# Mutations in a nanobody against Dickeya cyanophycin synthetase

A loop tryptophan marks this site on Dickeya cyanophycin synthetase, alongside hydrophobic patches and scattered charges. The binder was a nanobody. All structures and binding effects here were computed, and none was measured.

Target sequence: MPLGKTFFSETLNNRLAPESRRGIAAAGRFAGSLGLPVFVKPNNLSQGAWVTKVYDMPSMAAICNHIFSRTDVLLVEQVCQGRDYRVVVLGGTVISAYERFPLAVYGDGMRTIQQLLVAAQQSLTHRGRPGSQINPHDPRIDIKLADMGLSRKTILPAGQKTFLLDKANLSTGGTSVDFTDTIHQSFAELAITATASLGLRIAGVDIICRDLCTDAATQPWNIIKINSAPGLNNYAALGPEQRERVKALYRQILLLIQQESTITQH

Starting nanobody: QVQLQESGGGLVQAGGSLRLSCAASAAVSGFKTYGWYRQAPGKERAAAAAASRGGTTVAADSVKGRFTISRDNAKNTVYLQMNSLKPEDTAVYYCAAVYDEYSDTLYWGQGTQVTVSS

Structure prediction before any mutation:
């Protein structure tokens, strides 16, 4: 479990005994003791909104104030290094688990990075994914390339893989590898418990950890976001096996809805 | 979720200057990435200038040395200073930003027209 601590809005602190008060200044001192970067997020993690990785102290106060505009309690916690996974839970069962990778291109020694981006977008369409998941003109790509000493005009050596975004989201042209049958029981239980604690029947639980296939107790991990409406279309597009798994899951969902309607009518 | 509103566009003669402003509904100091895109008639929207929280800036070759991106955390605003304007700079200019590192959502403004007359 990551090291973390809760902090309170001015409104909530004014209702607390002085010795129990901890506001933005205390949050900053705690973040400093953990070492930046840290996660700053609403304490309830509902819908995963406003989870932010904070890299510097000047930004800390502004981000805390932004979160306090929505809620009275925020959480500051350590950032765990690791691989980015999504675990989908339905009715107390893990129905899908996969690792997510950021958008990448592979050099061919001939085309520029911009040309490879356009080709990657076209390839998504052929694989049944929306081409809009890759924006060839995304400014985040320009920044990442500049940080690597590259540009959109660079011609990468043949076979050289280059990540163009930091986030491993399928909705921004990322890819995935299926771990549904190999997820360790401890992480399955983590995802199920987190889903249930929010009162959700279905959720996508985003986990950072070293290895989803080994015991969670032996490694650091973060639950970053719990999505109550996880999309399955991108997973289904990975291949025929994944498509059949999604079809079976929708059938299972329909059966649960039917059972609930029968119980309610009685 | 994040709302961005551009202002400062208009008609200007070649060689002139404009400063575009982008007011944000979320703290600009929290933007991981922010930038200005432009779309000229008959062309695709393309990056003009962008910046990172860490201070890295980039600009399209056609605007290098003429356009400067900046932000003012106190006014909660991102700027594009455009100098030595050319007719080729005529476009709709859009503010763009990423606030939440985990959503990967790139938020867009509605755009402001810049017209540079010869």
């Amino acid at each position: 479990m990551p090291l973390g601590k809760t902090f309170f809005s001015e409104t909530l602190n004014n209702r607390l005994a002085p010795e129990s008060r901890r506001g933005i200044a205390a949050a900053g001192r705690f973040a400093g003791s953990l070492g930046l970067p840290v996660f700053v997020k609403p304490n309830n993690l509902s819908q995963g909104a406003w989870v932010t990785k904070v890299y510097d102290m000047p930004s800390m106060a502004a981000i805390c104030n932004h979160i306090f505009s929505r809620t009275d309690v925020l959480l500051v916690e350590q950032v765990c290094q690791g691989r980015d996974y999504r675990v989908v839970v339905l009715g107390g069962t893990v129905i899908s688990a996969y690792e997510r990778f950021p958008l990448a291109v592979y050099g061919d020694g001939m085309r520029t990075i911009q040309q490879l981006l356009v080709a990657a977008q076209q390839s998504l369409t052929h694989r049944g994914r929306p081409g809009s998941q890759i924006n060839p003109h995304d400014p985040r790509i320009d920044i990442k390339l500049a940080d690597m000493g590259l540009s959109r005009k660079t011609i990468l050596p043949a076979g050289q893989k280059t990540f163009l975004l930091d986030k491993a989201n399928l909705s921004t042209g990322g890819t995935s590898v299926d771990f549904t049958d190999t997820i360790h029981q401890s992480f399955a239980e983590l995802a199920i418990t987190a889903t249930a604690s929010l009162g959700l029947r279905i959720a996508g639980v985003d986990i950072i950890c070293r290895d989803l296939c080994t015991d969670a107790a032996t490694q650091p991990w973060n639950i970053i976001k719990i999505n109550s409406a996880p999309g399955l279309n991108n997973y289904a597009a990975l291949g025929p096996e994944q498509r059949e798994r999604v079809k079976a899951l929708y059938r299972q969902i329909l059966l649960l809805i039917q059972q609930e309607s029968t119980i309610t009518q009685h | 979720q994040v709302q961005l509103q551009e202002s400062g566009g208009g008609l200007v003669q070649a060689g002139g200057s404009l400063r575009l402003s982008c007011a944000a509904s979320a703290a600009v100091s929290g933007f991981k990435t922010y930038g200005w895109y432009r779309q000229a008639p008959g062309k695709e929207r393309a990056a003009a200038a962008a910046a990172s929280r860490g201070g890295t800036t980039v600009a399209a070759d056609s605007v290098k040395g003429r356009f400067t991106i900046s932000r003012d955390n106190a006014k909660n605003t991102v700027y594009l200073q455009m100098n030595s304007l050319k007719p080729e700079d005529t476009a709709v200019y859009y503010c763009a930003a990423v606030y939440d590192e985990y959503s990967d959502t790139l938020y867009w403004g509605q755009g402001t027209q810049v017209t540079v007359s010869s």

Numbering runs sequentially along each chain, without an antibody scheme. Each variant was built on the current lead and compared with it.

## Glutamate in place of Ser103

With glutamate in place of Ser103 in CDR3, predicted affinity rose, and this variant became the current lead. Serine had only grazed target Asn169. Glutamate packed against target Lys225 and formed a salt bridge, perhaps outweighing repulsion from target Asp206. Binder Trp108 also gained packing on target Pro139.

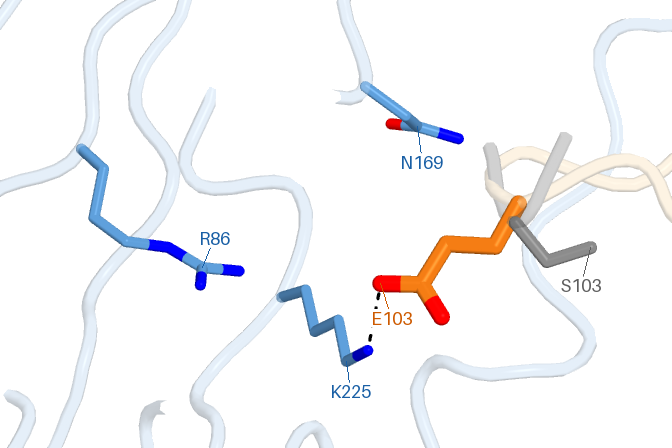
Glutamate (orange) in place of Ser103 (gray), with target Arg86, Asn169 and Lys225 (blue). These views use one predicted model apiece and draw its polar contacts as dashes; the text counts only contacts that most of the models share.

## Glutamate in place of Ser52

The variant with glutamate in place of Ser52 in CDR2 fell far below the lead in predicted affinity and was dropped. Serine had rested on target Ile143, whereas the variant could not be placed reliably. A larger, charged group probably suited that hydrophobic surface poorly.

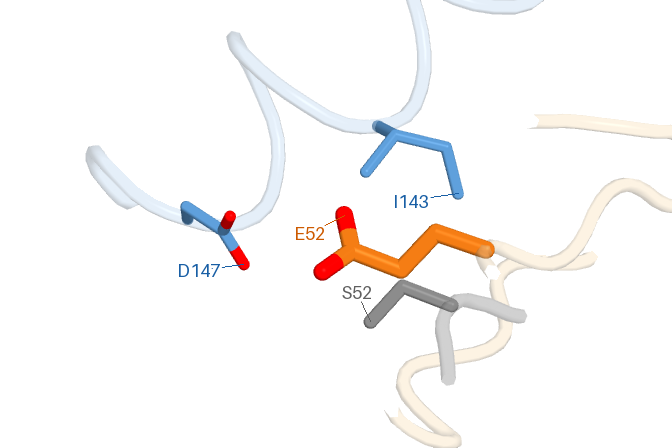
Glutamate in place of Ser52, with target Ile143 and Asp147.

## Tyrosine in place of Glu101

When tyrosine was introduced in place of Glu101 in CDR3, the predicted verdict was little change, so glutamate stayed. Tyrosine kept the backbone hydrogen bond to target Lys167 and added packing on target Phe39 and Val51. Binder Asp100 and Tyr102 also gained polar contacts, yet these additions brought no clear advantage.

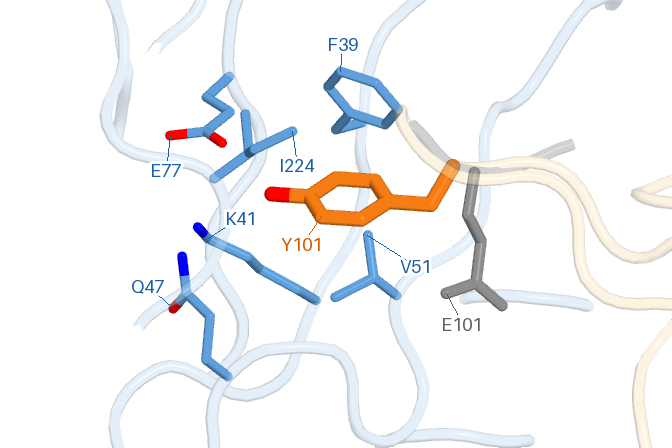
Tyrosine in place of Glu101, the old binder overlaid on the new pose, with target Phe39, Val51 and Ile224.

## Aspartate in place of Glu103

Aspartate in place of Glu103 was a predicted setback for binding and was discarded. The shorter acid kept the salt bridge to target Lys225 but no longer packed against it. That charge pair alone was evidently insufficient.

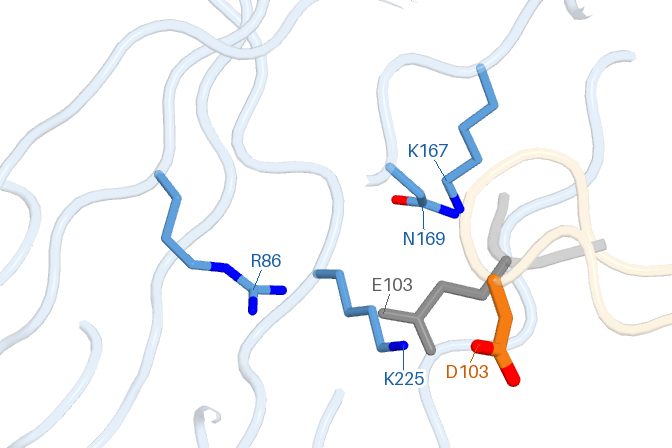
Aspartate in place of Glu103, with target Lys167, Asn169 and Lys225.

## Asparagine in place of Glu103

Compared with the lead, the binder carrying asparagine in place of Glu103 showed about the same predicted affinity, and glutamate remained. A hydrogen bond to target Lys225 replaced the salt bridge and packing. Since asparagine is about the size of aspartate, neither length nor charge alone explained this position. A neutral amide may have offset weaker attraction by avoiding repulsion from nearby target acids.

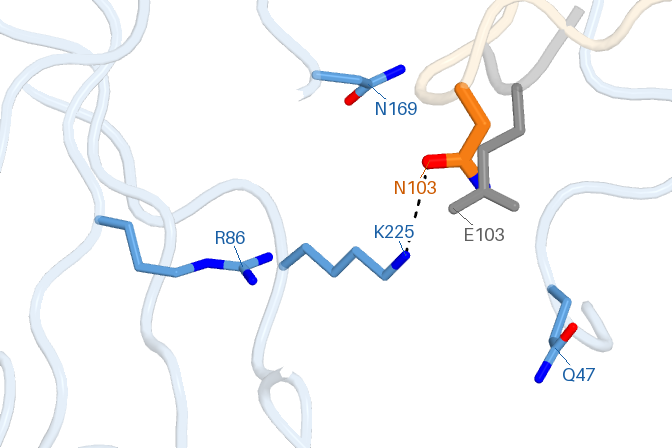
Asparagine in place of Glu103, with target Arg86, Asn169 and Lys225.

## Glutamate in place of Thr33

With glutamate in place of Thr33 in CDR1, predicted affinity fell sharply, and threonine was kept. It had packed on target Ile143, while the variant had no dependable pose. As at position 52, a long acid seemed ill suited to this isoleucine.

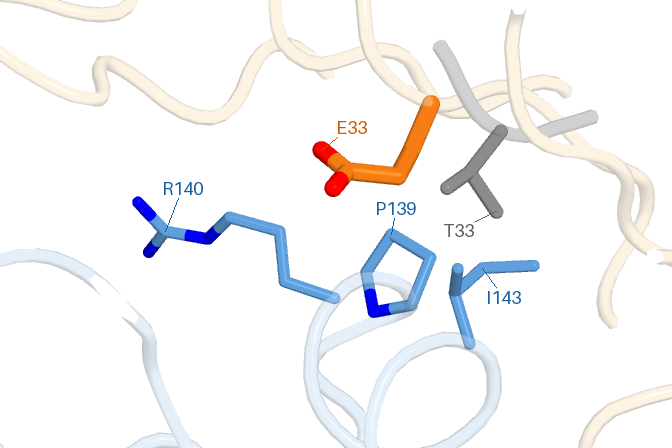
Glutamate in place of Thr33, with target Pro139, Arg140 and Ile143.

## Glutamine in place of Asp104

The variant with glutamine in place of Asp104 in CDR3 had lower predicted affinity and was set aside. Aspartate had packed on target Lys167. Glutamine lost that contact, although its backbone hydrogen-bonded to target Arg140 and binder Glu103 gained a salt bridge to the lysine. A short acid may have fitted better between these basic residues.

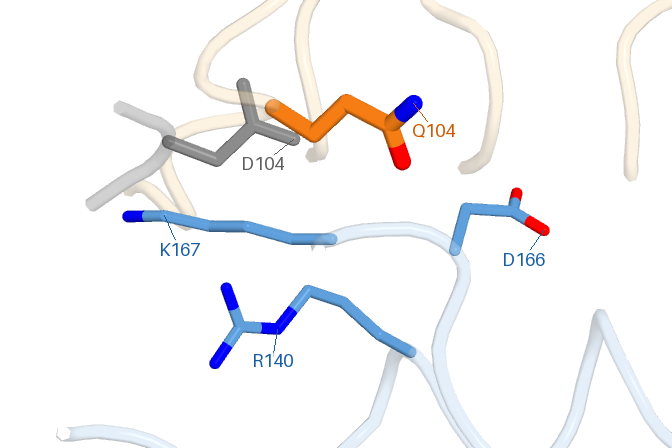
Glutamine in place of Asp104, with target Arg140, Asp166 and Lys167.

## Glutamine in place of Arg53

When glutamine went in place of Arg53 in CDR2, predicted binding held about steady, and arginine stayed. Both packed on target Tyr55, suggesting that this contact did not need a positive charge.

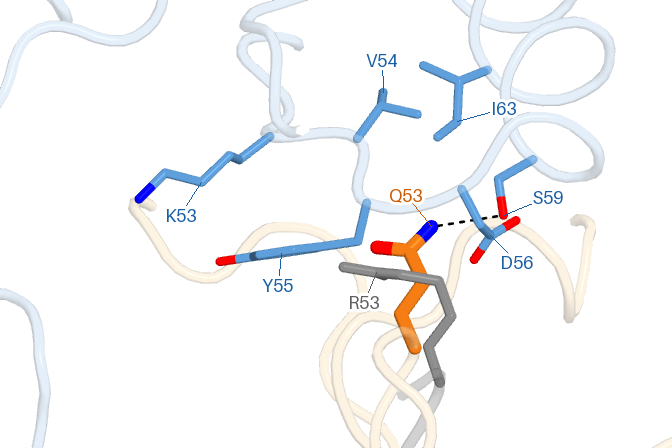
Glutamine in place of Arg53, with target Lys53, Tyr55 and Asp56.

## Serine in place of Thr33 and Gly54

Introduced together, serines in place of Thr33 in CDR1 and Gly54 in CDR2 were a predicted improvement, and both were carried forward. Ser33 preserved the packing on target Ile143. Ser54 brushed target Asp147, where glycine had made no consistent contact, and binder Leu106 gained packing on target Arg140. Neither mutation was tested alone, so the credit belonged to the pair.

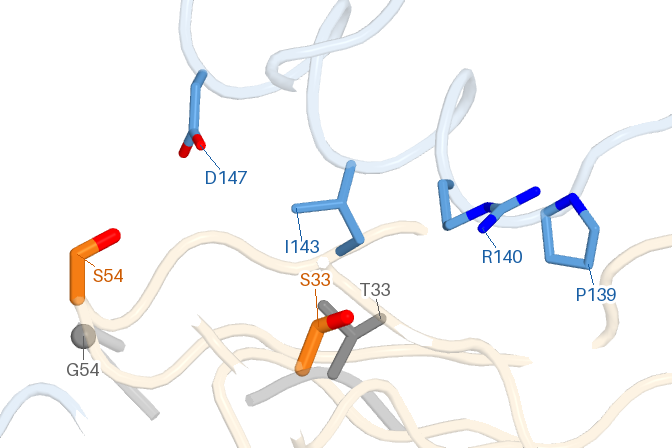
Serines in place of Thr33 and Gly54, with target Arg140, Ile143 and Asp147.

## Glycine in place of Asp104

Against the lead, the binder carrying glycine in place of Asp104 showed a large predicted loss of affinity and was rejected. Aspartate had packed on target Lys167 and made a backbone hydrogen bond to target Arg140, despite lying near the like-charged target Asp166. With glycine, no convincing pose emerged. Removing the side chain probably cost both contact and loop rigidity.

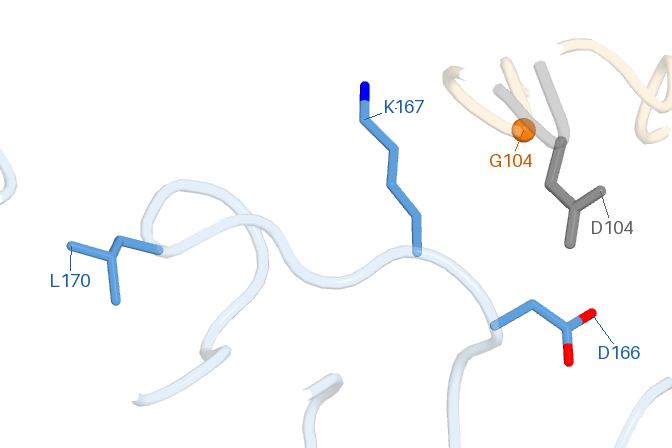
Glycine in place of Asp104, with target Asp166, Lys167 and Leu170.

## Leucine in place of Ser52 and arginine in place of Thr105

With leucine in place of Ser52 and arginine in place of Thr105 in CDR3, predicted affinity dropped steeply, and neither was retained. Serine had packed on target Ile143, threonine had lacked a stable contact, and the variant's pose was uncertain. Crowding at position 52 would fit the glutamate result too, but the arginine could also have been responsible.

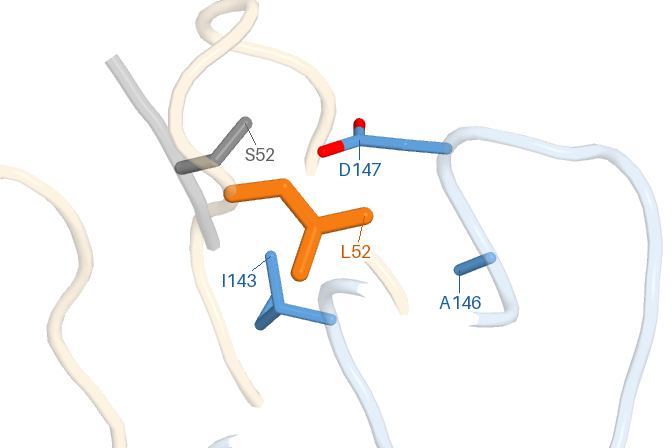
Leucine in place of Ser52, the variant overlaid on the earlier pose, with target Ile143, Ala146 and Asp147.

## Asparagine in place of Glu101

The variant with asparagine in place of Glu101 gained predicted affinity and became the current lead. Glutamate had by then only skimmed target Val51, Lys53 and Lys167. Asparagine lightly touched target Gly48, Ala49, Val51, Thr52 and Lys167. Such faint contacts explained little, though a compact amide may have fitted this loop better than glutamate or tyrosine.

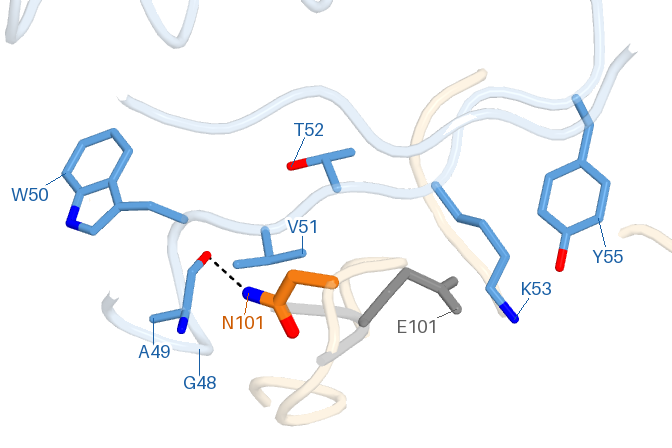
Asparagine in place of Glu101, with target Gly48, Ala49, Val51 and Thr52.

## Glutamate in place of Leu106

When glutamate was put in place of Leu106 in CDR3, the predicted verdict was severe impairment, and leucine stayed. Packing on target Pro139 and Arg140 gave way to a salt bridge with that arginine and a close approach to the like-charged target Asp138. Binder Tyr102 also lost its packing on target Phe39. New contacts elsewhere did not compensate, suggesting that nonpolar packing mattered more here than the charge pair.

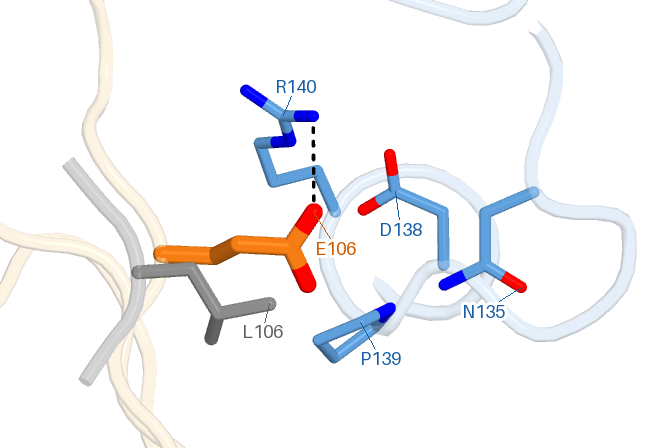
Glutamate in place of Leu106, with target Asp138, Pro139 and Arg140.

## Threonine in place of Tyr99

Threonine in place of Tyr99 in CDR3 was a predicted improvement and was adopted. Tyrosine had packed on target Thr52, whereas threonine made no lasting contact. Binder Val58 gained packing on target Asp142, and binder Glu103 on target Asn169, so removing the ring may have let the nanobody settle better.

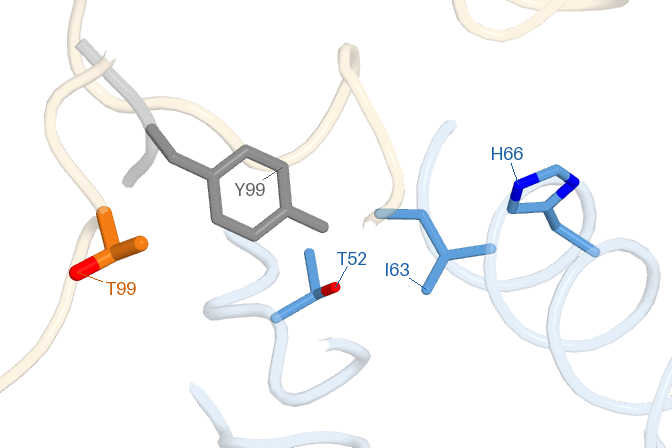
Threonine in place of Tyr99, with target Thr52, Ile63 and His66.

## The final design and what the target favored

The best design carried Ser33, Ser54, Thr99, Asn101 and Glu103. Its predicted binding was far better than the start's, and its interface was modelled with confidence.

Final nanobody: QVQLQESGGGLVQAGGSLRLSCAASAAVSGFKSYGWYRQAPGKERAAAAAASRSGTTVAADSVKGRFTISRDNAKNTVYLQMNSLKPEDTAVYYCAAVTDNYEDTLYWGQGTQVTVSS

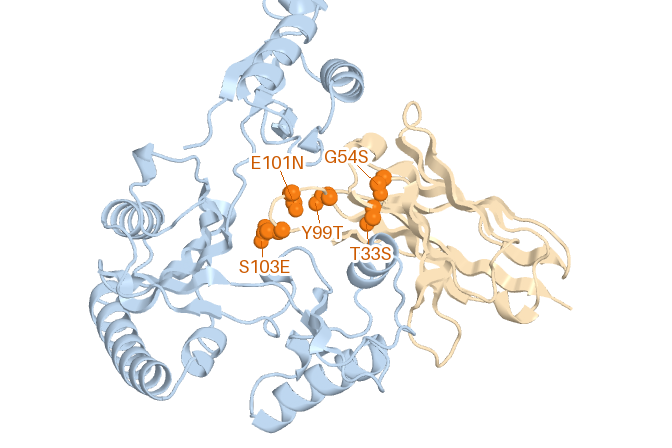
The final complex, with the target pale blue, the binder pale orange and mutated side chains as orange spheres.

The predictions favored small, uncharged residues at binder positions 33 and 52 against target Ile143, leucine at 106 on target Pro139 and Arg140, and aspartate at 104 beside target Lys167. They preferred asparagine at 101 and threonine over tyrosine at 99, and tolerated arginine or glutamine at 53. Glutamate and asparagine both suited 103, though the final glutamate packed on target Asn169 and Ile224 without its earlier salt bridge.

Other contacts went untested. Binder Tyr102 lay against a largely hydrophobic patch including target Phe39, Ile208 and Ile224, and binder Ala27 packed on target Trp50. Binder Lys32, Asp61 and Asp100 formed salt bridges with target Asp166, Lys153 and Lys53, respectively.

The predictions argued against glutamate at binder positions 33, 52 and 106, aspartate at 103, and glutamine or especially glycine at 104. On this surface, they favored preserving close packing over trading it for a salt bridge.